# Nanobody variants against UPF0235 protein Tcur_2915

Target, UPF0235 protein Tcur_2915: MMAVRVAIRVGPGASRTKVGGAHGEALVVKVAARAVEGKATEAALRAVADALGVRRRDVRLISGATSREKLIEVDGDERALTEKINALRGS

Starting nanobody (VHH): QLQLVESGGGLVQPGGSLRLSCEASGSTFSGYSMAWYRQAPGKQRELVAWIFTSGRAYYADSVKGRFTISRDNAKNTVYLQMNSLRPEDTAIYYCAAGRGGILTSPLHWGKGTPVTVSS

Computed backbone of the complex, before any changes:
Amino acid sequence: MMAVRVAIRVGPGASRTKVGGAHGEALVVKVAARAVEGKATEAALRAVADALGVRRRDVRLISGATSREKLIEVDGDERALTEKINALRGS
Amino acid sequence: QLQLVESGGGLVQPGGSLRLSCEASGSTFSGYSMAWYRQAPGKQRELVAWIFTSGRAYYADSVKGRFTISRDNAKNTVYLQMNSLRPEDTAIYYCAAGRGGILTSPLHWGKGTPVTVSS
């Protein structure tokens, strides 16, 4: 099983969670305003998993636990994941 | 093809420092994301540090605060400054190159430079 690593930028969002857009090289993840502080990282990882069509357990935080800018690892097919991530960053 | 050559490895005492260099040739260096991996005997190769084309850097938790990755695009070189070395940092260190903001299996690998941390 291959994996990819990608930078994400997590920020407070509107009323709903959204994965898409780019901030520099990072994929933007906006977490709904109702996300509990201290739980925003988990909400972001779940949102990424949903957006990529993988299980939550396939997404791991590599660095940035207390930072808006995080590095994550996603298990799966490198080509398919790269295409999906690039599409999301360009949305 | 991008060619990568590491240097600067050696034997060092615990608590010591080393600076690894990786010189690139044969292609436009500034367009690559660069990384350092390491492989200890009997273990799988692991990512140590990663630097994007923008200069933004990321680190494995095991080395944060002790190691610094940097790049000099004018010299086609990426560096790994390793401070406060520990015996568990003993490994062959590899320079690697990939593209963009997504680190897949690296496109190019160096030959490796060995680092031994021992009394």
């Amino acid at each position: 099983m291959m994996a990819v690593r990608v930078a994400i930028r997590v920020g407070p969002g509107a009323s709903r969670t959204k994965v898409g857009g780019a901030h520099g090289e990072a994929l933007v993840v906006k977490v709904a305003a109702r996300a509990v502080e201290g739980k925003a990282t988990e909400a972001a990882l779940r949102a990424v998993a949903d957006a990529l069509g993988v299980r939550r357990r396939d997404v791991r935080l590599i660095s940035g636990a207390t930072s808006r800018e995080k590095l994550i690892e996603v298990d799966g097919d490198e080509r398919a994941l790269t295409e999906k991530i690039n599409a999301l960053r360009g949305s | 093809q991008l060619q990568l050559v590491e240097s600067g490895g050696g034997l060092v005492q615990p608590g010591g420092s080393l600076r690894l260099s990786c010189e690139a040739s044969g292609s436009t260096f500034s367009g690559y994301s660069m990384a350092w991996y390491r492989q200890a005997p009997g273990k799988q190769r692991e990512l140590v540090a990663w630097i994007f084309t923008s200069g933004r850097a990321y680190y494995a938790d095991s080395v944060k605060g002790r190691f610094t990755i940097s790049r000099d695009n004018a010299k086609n070189t990426v560096y790994l400054q390793m401070n406060s070395l520990r015996p568990e940092d003993t490994a062959i260190y590899y320079c690697a190159a990939g593209r963009g903001g997504i680190l897949t299996s690296p496109l190019h690998w160096g030959k490796g430079t060995p680092v031994t941390v021992s009394s």

The target site comprises strand residues A3 to A7, I62, S63, E69 and L71, helix residues E78, T82, I85, N86 and R89, and loop residues E25, G64 and A65. Numbering is sequential along each chain and follows no antibody scheme. All structures and effects on binding are computed, and none is measured.

Changes are in the binder, and each mutant is built on and compared with the running best. Initially this is the starting design, which cannot be placed reliably on the target.

## I102→N

Following I102→N, predicted binding is reduced. An amide replaces a hydrophobic side chain in CDR3, but neither version has a dependable pose, so contacts cannot explain the loss.

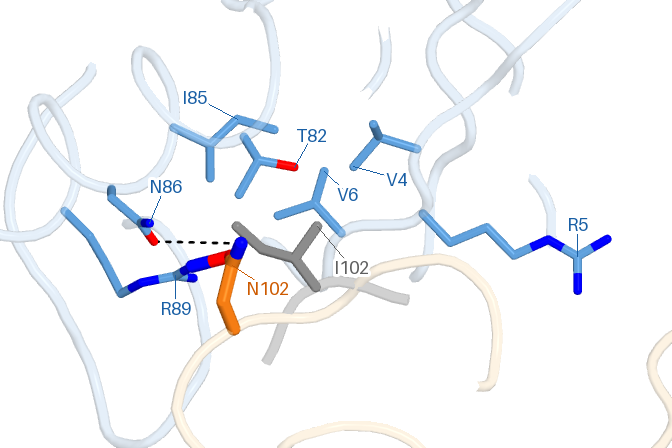
I102→N near target V4, T82 and I85, with the old side chain gray, the new one orange and target residues blue. Each close-up shows one of several predicted models, with close polar atoms joined by dashes; the text counts only contacts that most of the models share.

## I102→R

The I102→R mutant is predicted to associate less readily than the running best. Its placement is also uncertain, though the two results suggest that this position prefers a nonpolar residue. The starting design stays.

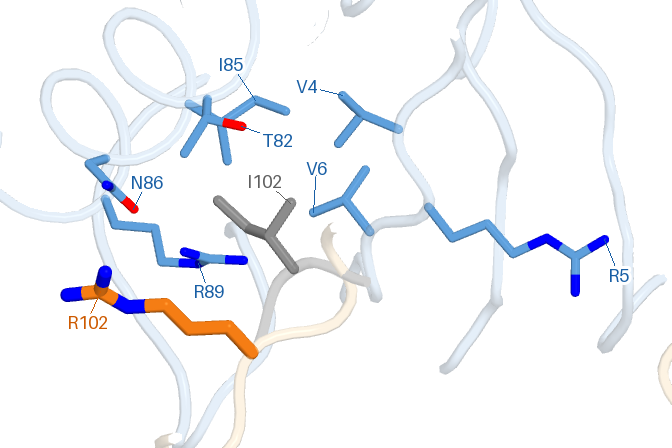
I102→R beside target V4, I85 and R89.

## G101→K

G101→K in CDR3 favors predicted binding. The binder now adopts a defined pose, with K101 against target E25 and R89. Lysine may help by adding contact surface, complementing the charge of E25 or restricting a loop that glycine leaves flexible. This mutant becomes the running best.

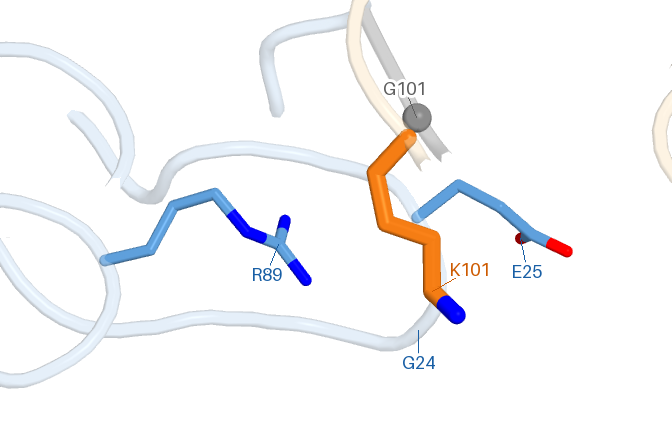
G101→K with target G24, E25 and R89.

## F29→I + F52→L + K101→P

The computed verdict on F29→I + F52→L + K101→P is strongly detrimental. Beforehand, F29 in CDR1 makes no consistent contact, while F52 in CDR2 and K101 both meet target E25. Afterward, no reliable pose remains. Losing the lysine is a plausible cause, but its effect is not isolated.

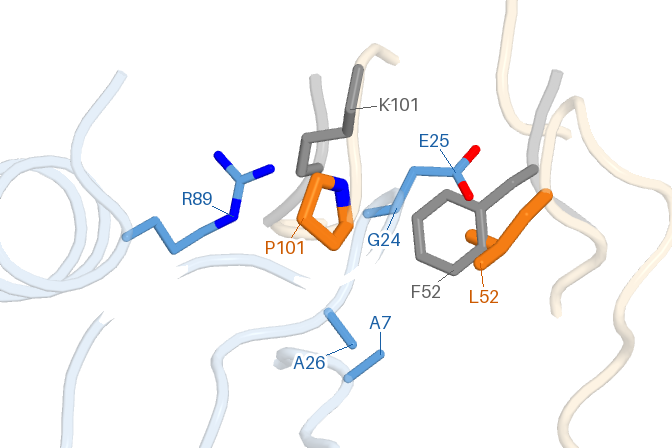
K101→P and F52→L near target A7, E25 and R89.

## F52→S + R99→D + K101→V

Predicted affinity after F52→S + R99→D + K101→V is greatly reduced, and the placement becomes uncertain. Binder R99 in CDR3 has no stable partner, but the other two changes replace side chains that touch target E25. CDR3 also becomes more negative, which may suit this acidic neighbor poorly.

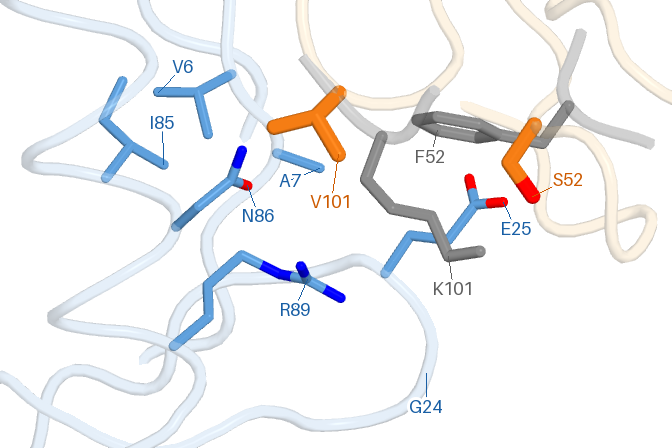
K101→V and F52→S near target E25, I85 and R89.

## L103→Q + S105→T

Following L103→Q + S105→T in CDR3, modelled binding is reduced. Q103 keeps the backbone hydrogen bond to target R5 but loses leucine's packing against it, while T105 preserves both hydrogen bonds to target E78. The lost packing may matter, although neither change is tested alone.

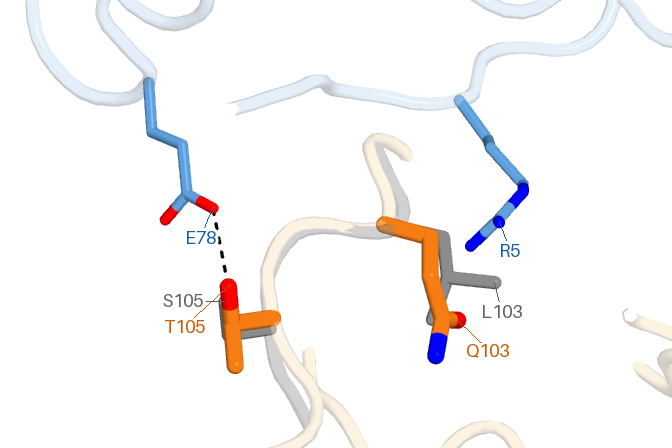
L103→Q and S105→T with target R5 and E78.

## I102→N with K101 present

On this background, the I102→N mutant is expected to bind less readily than the running best. I102 rests against target V4, T82 and I85. Of these, asparagine retains only V4, and it adds a hydrogen bond to target R89. Elsewhere, binder R56 gains a hydrogen bond to the backbone of target H23, and binder L47 leaves target R5. The new polar bonds apparently fail to repay the lost packing.

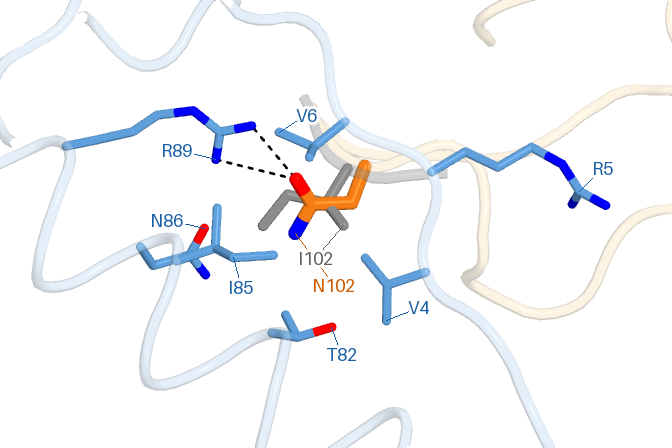
I102→N among target V4, T82, I85 and R89.

## K101→A + L103→F

K101→A + L103→F disfavors predicted binding. A101 still touches target E25 but no longer reaches R89, whereas F103 keeps both the backbone bond and the packing with target R5. Either the shorter reach of alanine or the bulk of the ring could be responsible.

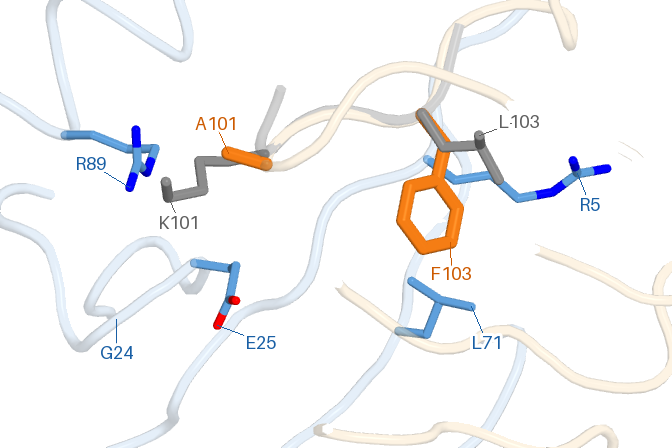
K101→A and L103→F with target R5, E25 and R89.

## F52→S

F52→S alone is computed to be detrimental. Serine maintains contact with target E25 and adds a hydrogen bond to it. The broad phenyl ring probably offers more than this bond, whose polar partners must give up water to form it.

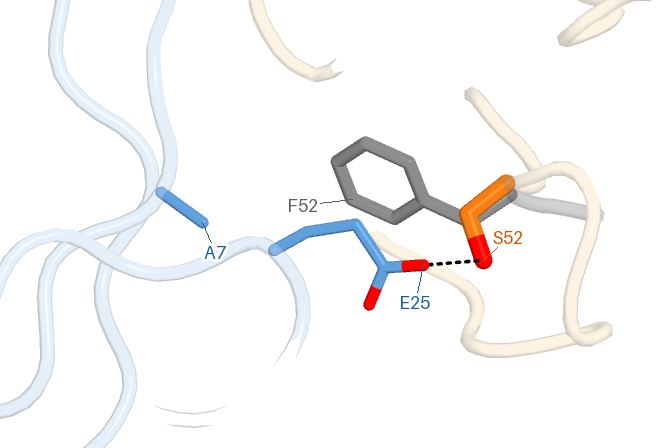
F52→S beside target A7 and E25.

## Y58→H + L103→W + S105→H

Expected affinity after Y58→H + L103→W + S105→H falls sharply. In the running best, Y58 in CDR2 lies against target A7 and L71, L103 pairs with target R5, and S105 bonds to target E78. With all three altered, the binder has no trustworthy pose, and the loss cannot be assigned to one change.

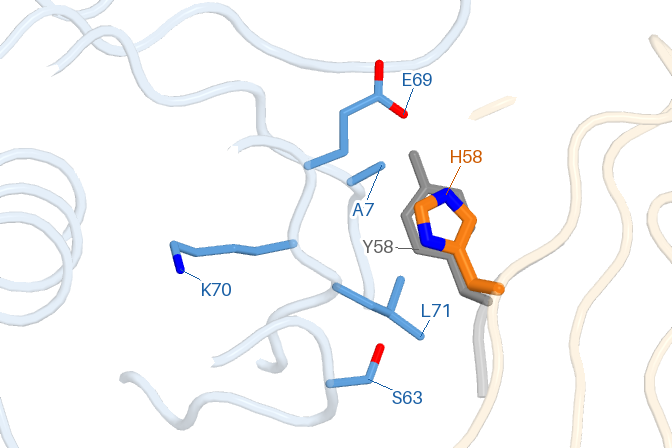
Y58→H near target A7, E69 and L71.

## W50→E + F52→R + S105→Y

Following W50→E + F52→R + S105→Y, predicted binding is much weaker and the pose is unresolved. Charged residues replace two CDR2 aromatics, W50 on target R5 and L71 and F52 on target E25. The new charges look complementary to R5 and E25 but may not replace ring packing. Tyrosine may also be too large for serine's place beside target E78.

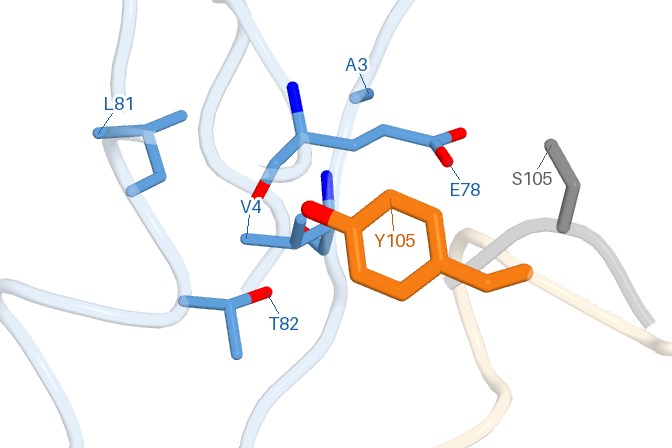
S105→Y, overlaid on the earlier design's pose, near target E78, L81 and T82.

## S54→G + L103→G + T104→V

The S54→G + L103→G + T104→V mutant is predicted to associate far less readily and cannot be positioned with confidence. It removes the CDR2 hydroxyl that bonds to target E25, the leucine side chain lying on target R5, and the hydroxyl of T104, a residue touching target E78. Two added glycines may also loosen the loops.

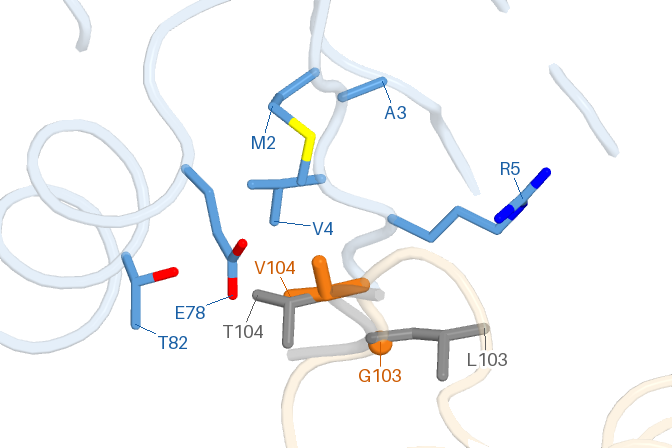
T104→V and L103→G near target V4, R5 and E78.

## Y59→H + I102→V

Y59→H + I102→V favors modelled binding. H59 in CDR2 keeps the backbone hydrogen bond to target S63, and the smaller, still hydrophobic V102 keeps target V4, T82 and I85. Binder framework residue D61 gains a hydrogen bond to the backbone of target A65, suggesting a subtle improvement in fit. Both changes are carried forward, with their separate contributions unknown.

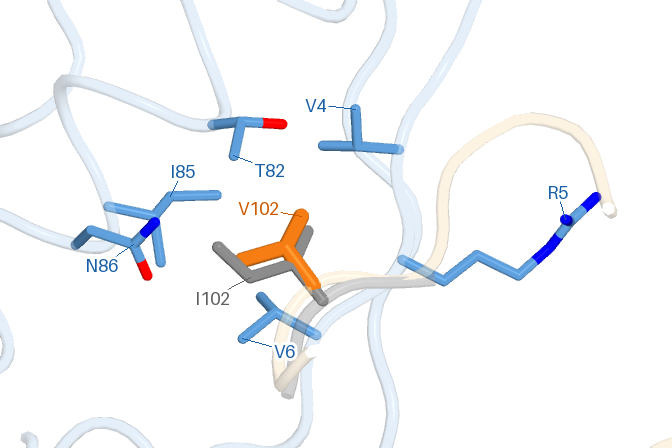
I102→V among target V4, T82 and I85.

## T104→F

The computed effect of T104→F is strongly detrimental. Threonine sits against target E78, whereas phenylalanine only grazes target R5. Binder D61 also loses its backbone bond with target I62, and binder K101 loses target E25. Such scattered losses suggest that the ring does not fit and shifts the whole binder.

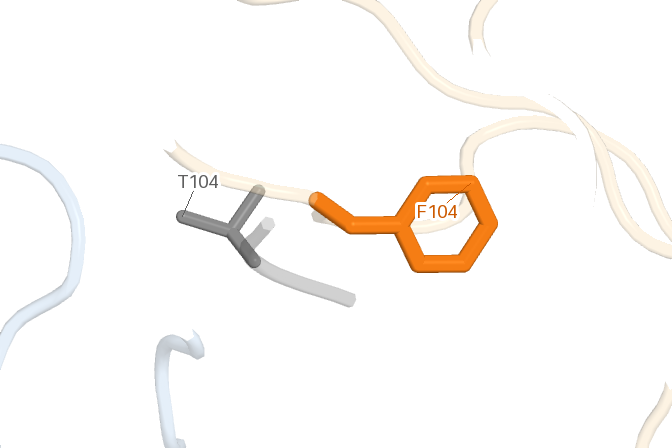
T104→F, with the previous binder superposed on the new pose.

## H59→N + L103→W

Predicted affinity after H59→N + L103→W is reduced. Both positions keep their contacts, with target S63 and R5 respectively. Binder K64 gains a hydrogen bond to target T66, but binder S105 loses its backbone bond to target E78. The large indole may disturb the adjoining part of CDR3.

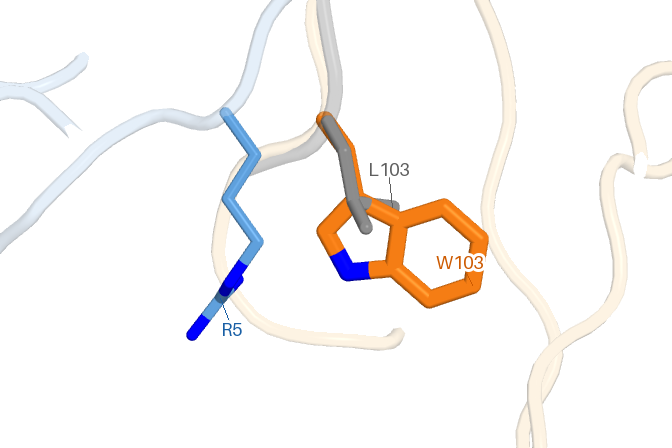
L103→W beside target R5.

## R56→Q + K101→G + T104→V

Following R56→Q + K101→G + T104→V, computed binding drops steeply and no clear pose emerges. R56 in CDR2 forms salt bridges with target E25 and E69, which neutral glutamine cannot reproduce. The mutant also reverses the earlier favorable change at 101 and puts a nonpolar residue where T104 meets target E78. Any of these could contribute.

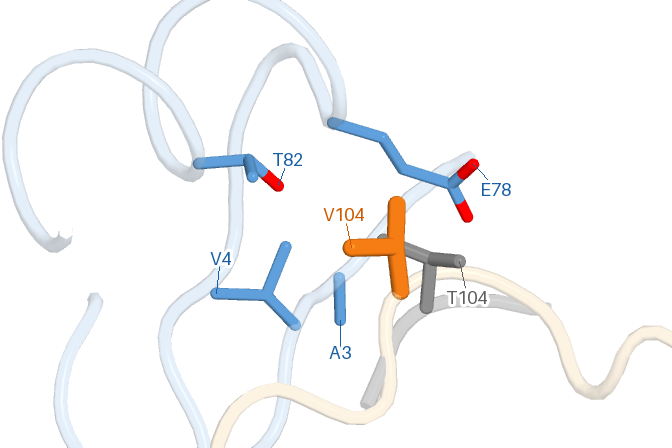
T104→V near target A3, V4, E78 and T82.

## S54→D + Y58→L + L107→P

S54→D + Y58→L + L107→P strongly favors predicted binding. D54 gives up serine's hydrogen bond to target E25 and has no regular partner. Y58 by now touches target A7, E69, K70 and L71, of which leucine keeps only L71. Position 107 in CDR3 makes no persistent contact before or after.

These local contacts do not explain the gain. Elsewhere, however, binder L47 gains packing with target I62 and L71, and binder W50 with target V6. A smaller residue at 58 may let this hydrophobic surface settle closer, and proline may stiffen CDR3, but neither idea is tested separately. All three changes enter the running best.

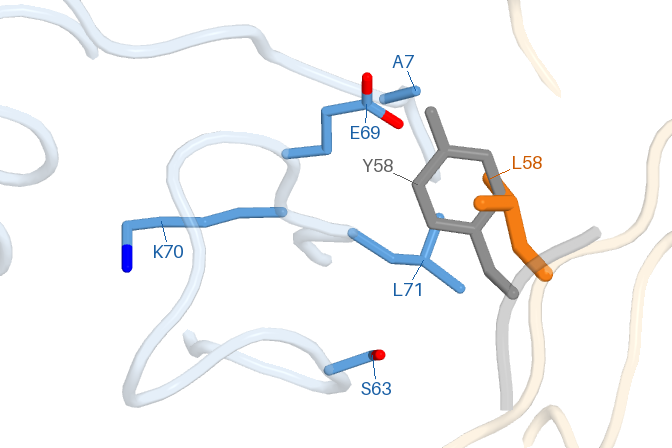
Y58→L with target A7, E69, K70 and L71.

## H59→V

H59→V has an essentially neutral influence on predicted binding. The hydrogen bond to target S63 persists, as expected for one made by the binder's backbone. Binder L58 gains contact with target A7 without clear benefit, and the running best retains H59.

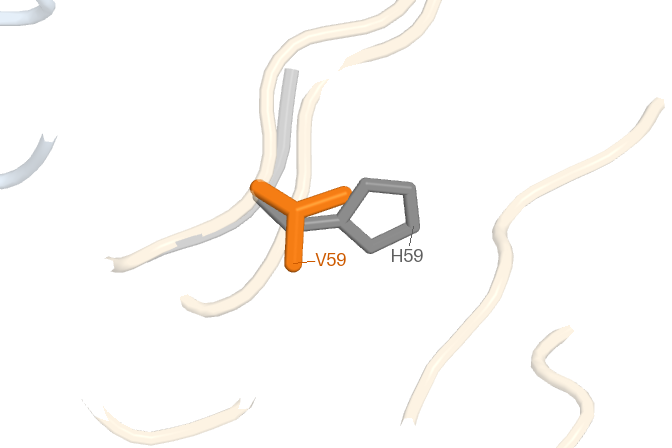
Close-up of H59→V in the binder.

## The overall best design and what the target favors

The best design carries S54→D + Y58→L + Y59→H + G101→K + I102→V + L107→P. It has a confidently modelled interface and is predicted to bind far better than the start.

Its sequence: QLQLVESGGGLVQPGGSLRLSCEASGSTFSGYSMAWYRQAPGKQRELVAWIFTDGRALHADSVKGRFTISRDNAKNTVYLQMNSLRPEDTAIYYCAAGRGKVLTSPPHWGKGTPVTVSS

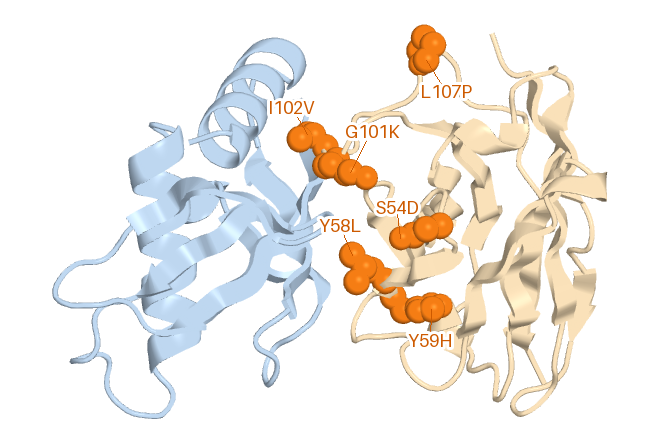
The whole final complex, with the target pale blue, the binder pale orange and side chains that differ from the start as orange spheres.

The predictions favor a binder whose L47, W50 and L58 form a hydrophobic surface over target V6, I62 and L71. Around it, binder Y37 hydrogen bonds to target R5, and binder D61, K64 and the backbone of residue 59 engage the target stretch from I62 to A65. Position 59 accepts histidine or valine. Target E25 is best served by a ring at binder position 52 and nearby positive charge, with binder R56 bridging to both E25 and E69.

In CDR3, the favored arrangement is lysine at 101 reaching target E25 and R89, a branched hydrophobic residue at 102 against target V4, T82 and I85, leucine at 103 along target R5, and small hydroxyl-bearing residues at 104 and 105 beside target E78.

Single changes argue against glycine at 101, polar or charged residues at 102, a bulky ring at 104 and serine at 52. Aromatics at 103 or 105 and removal of binder W50 or R56 also look unfavorable, though they are seen only in combination. Overall, the predictions favor preserving close nonpolar packing over exchanging it for an extra hydrogen bond.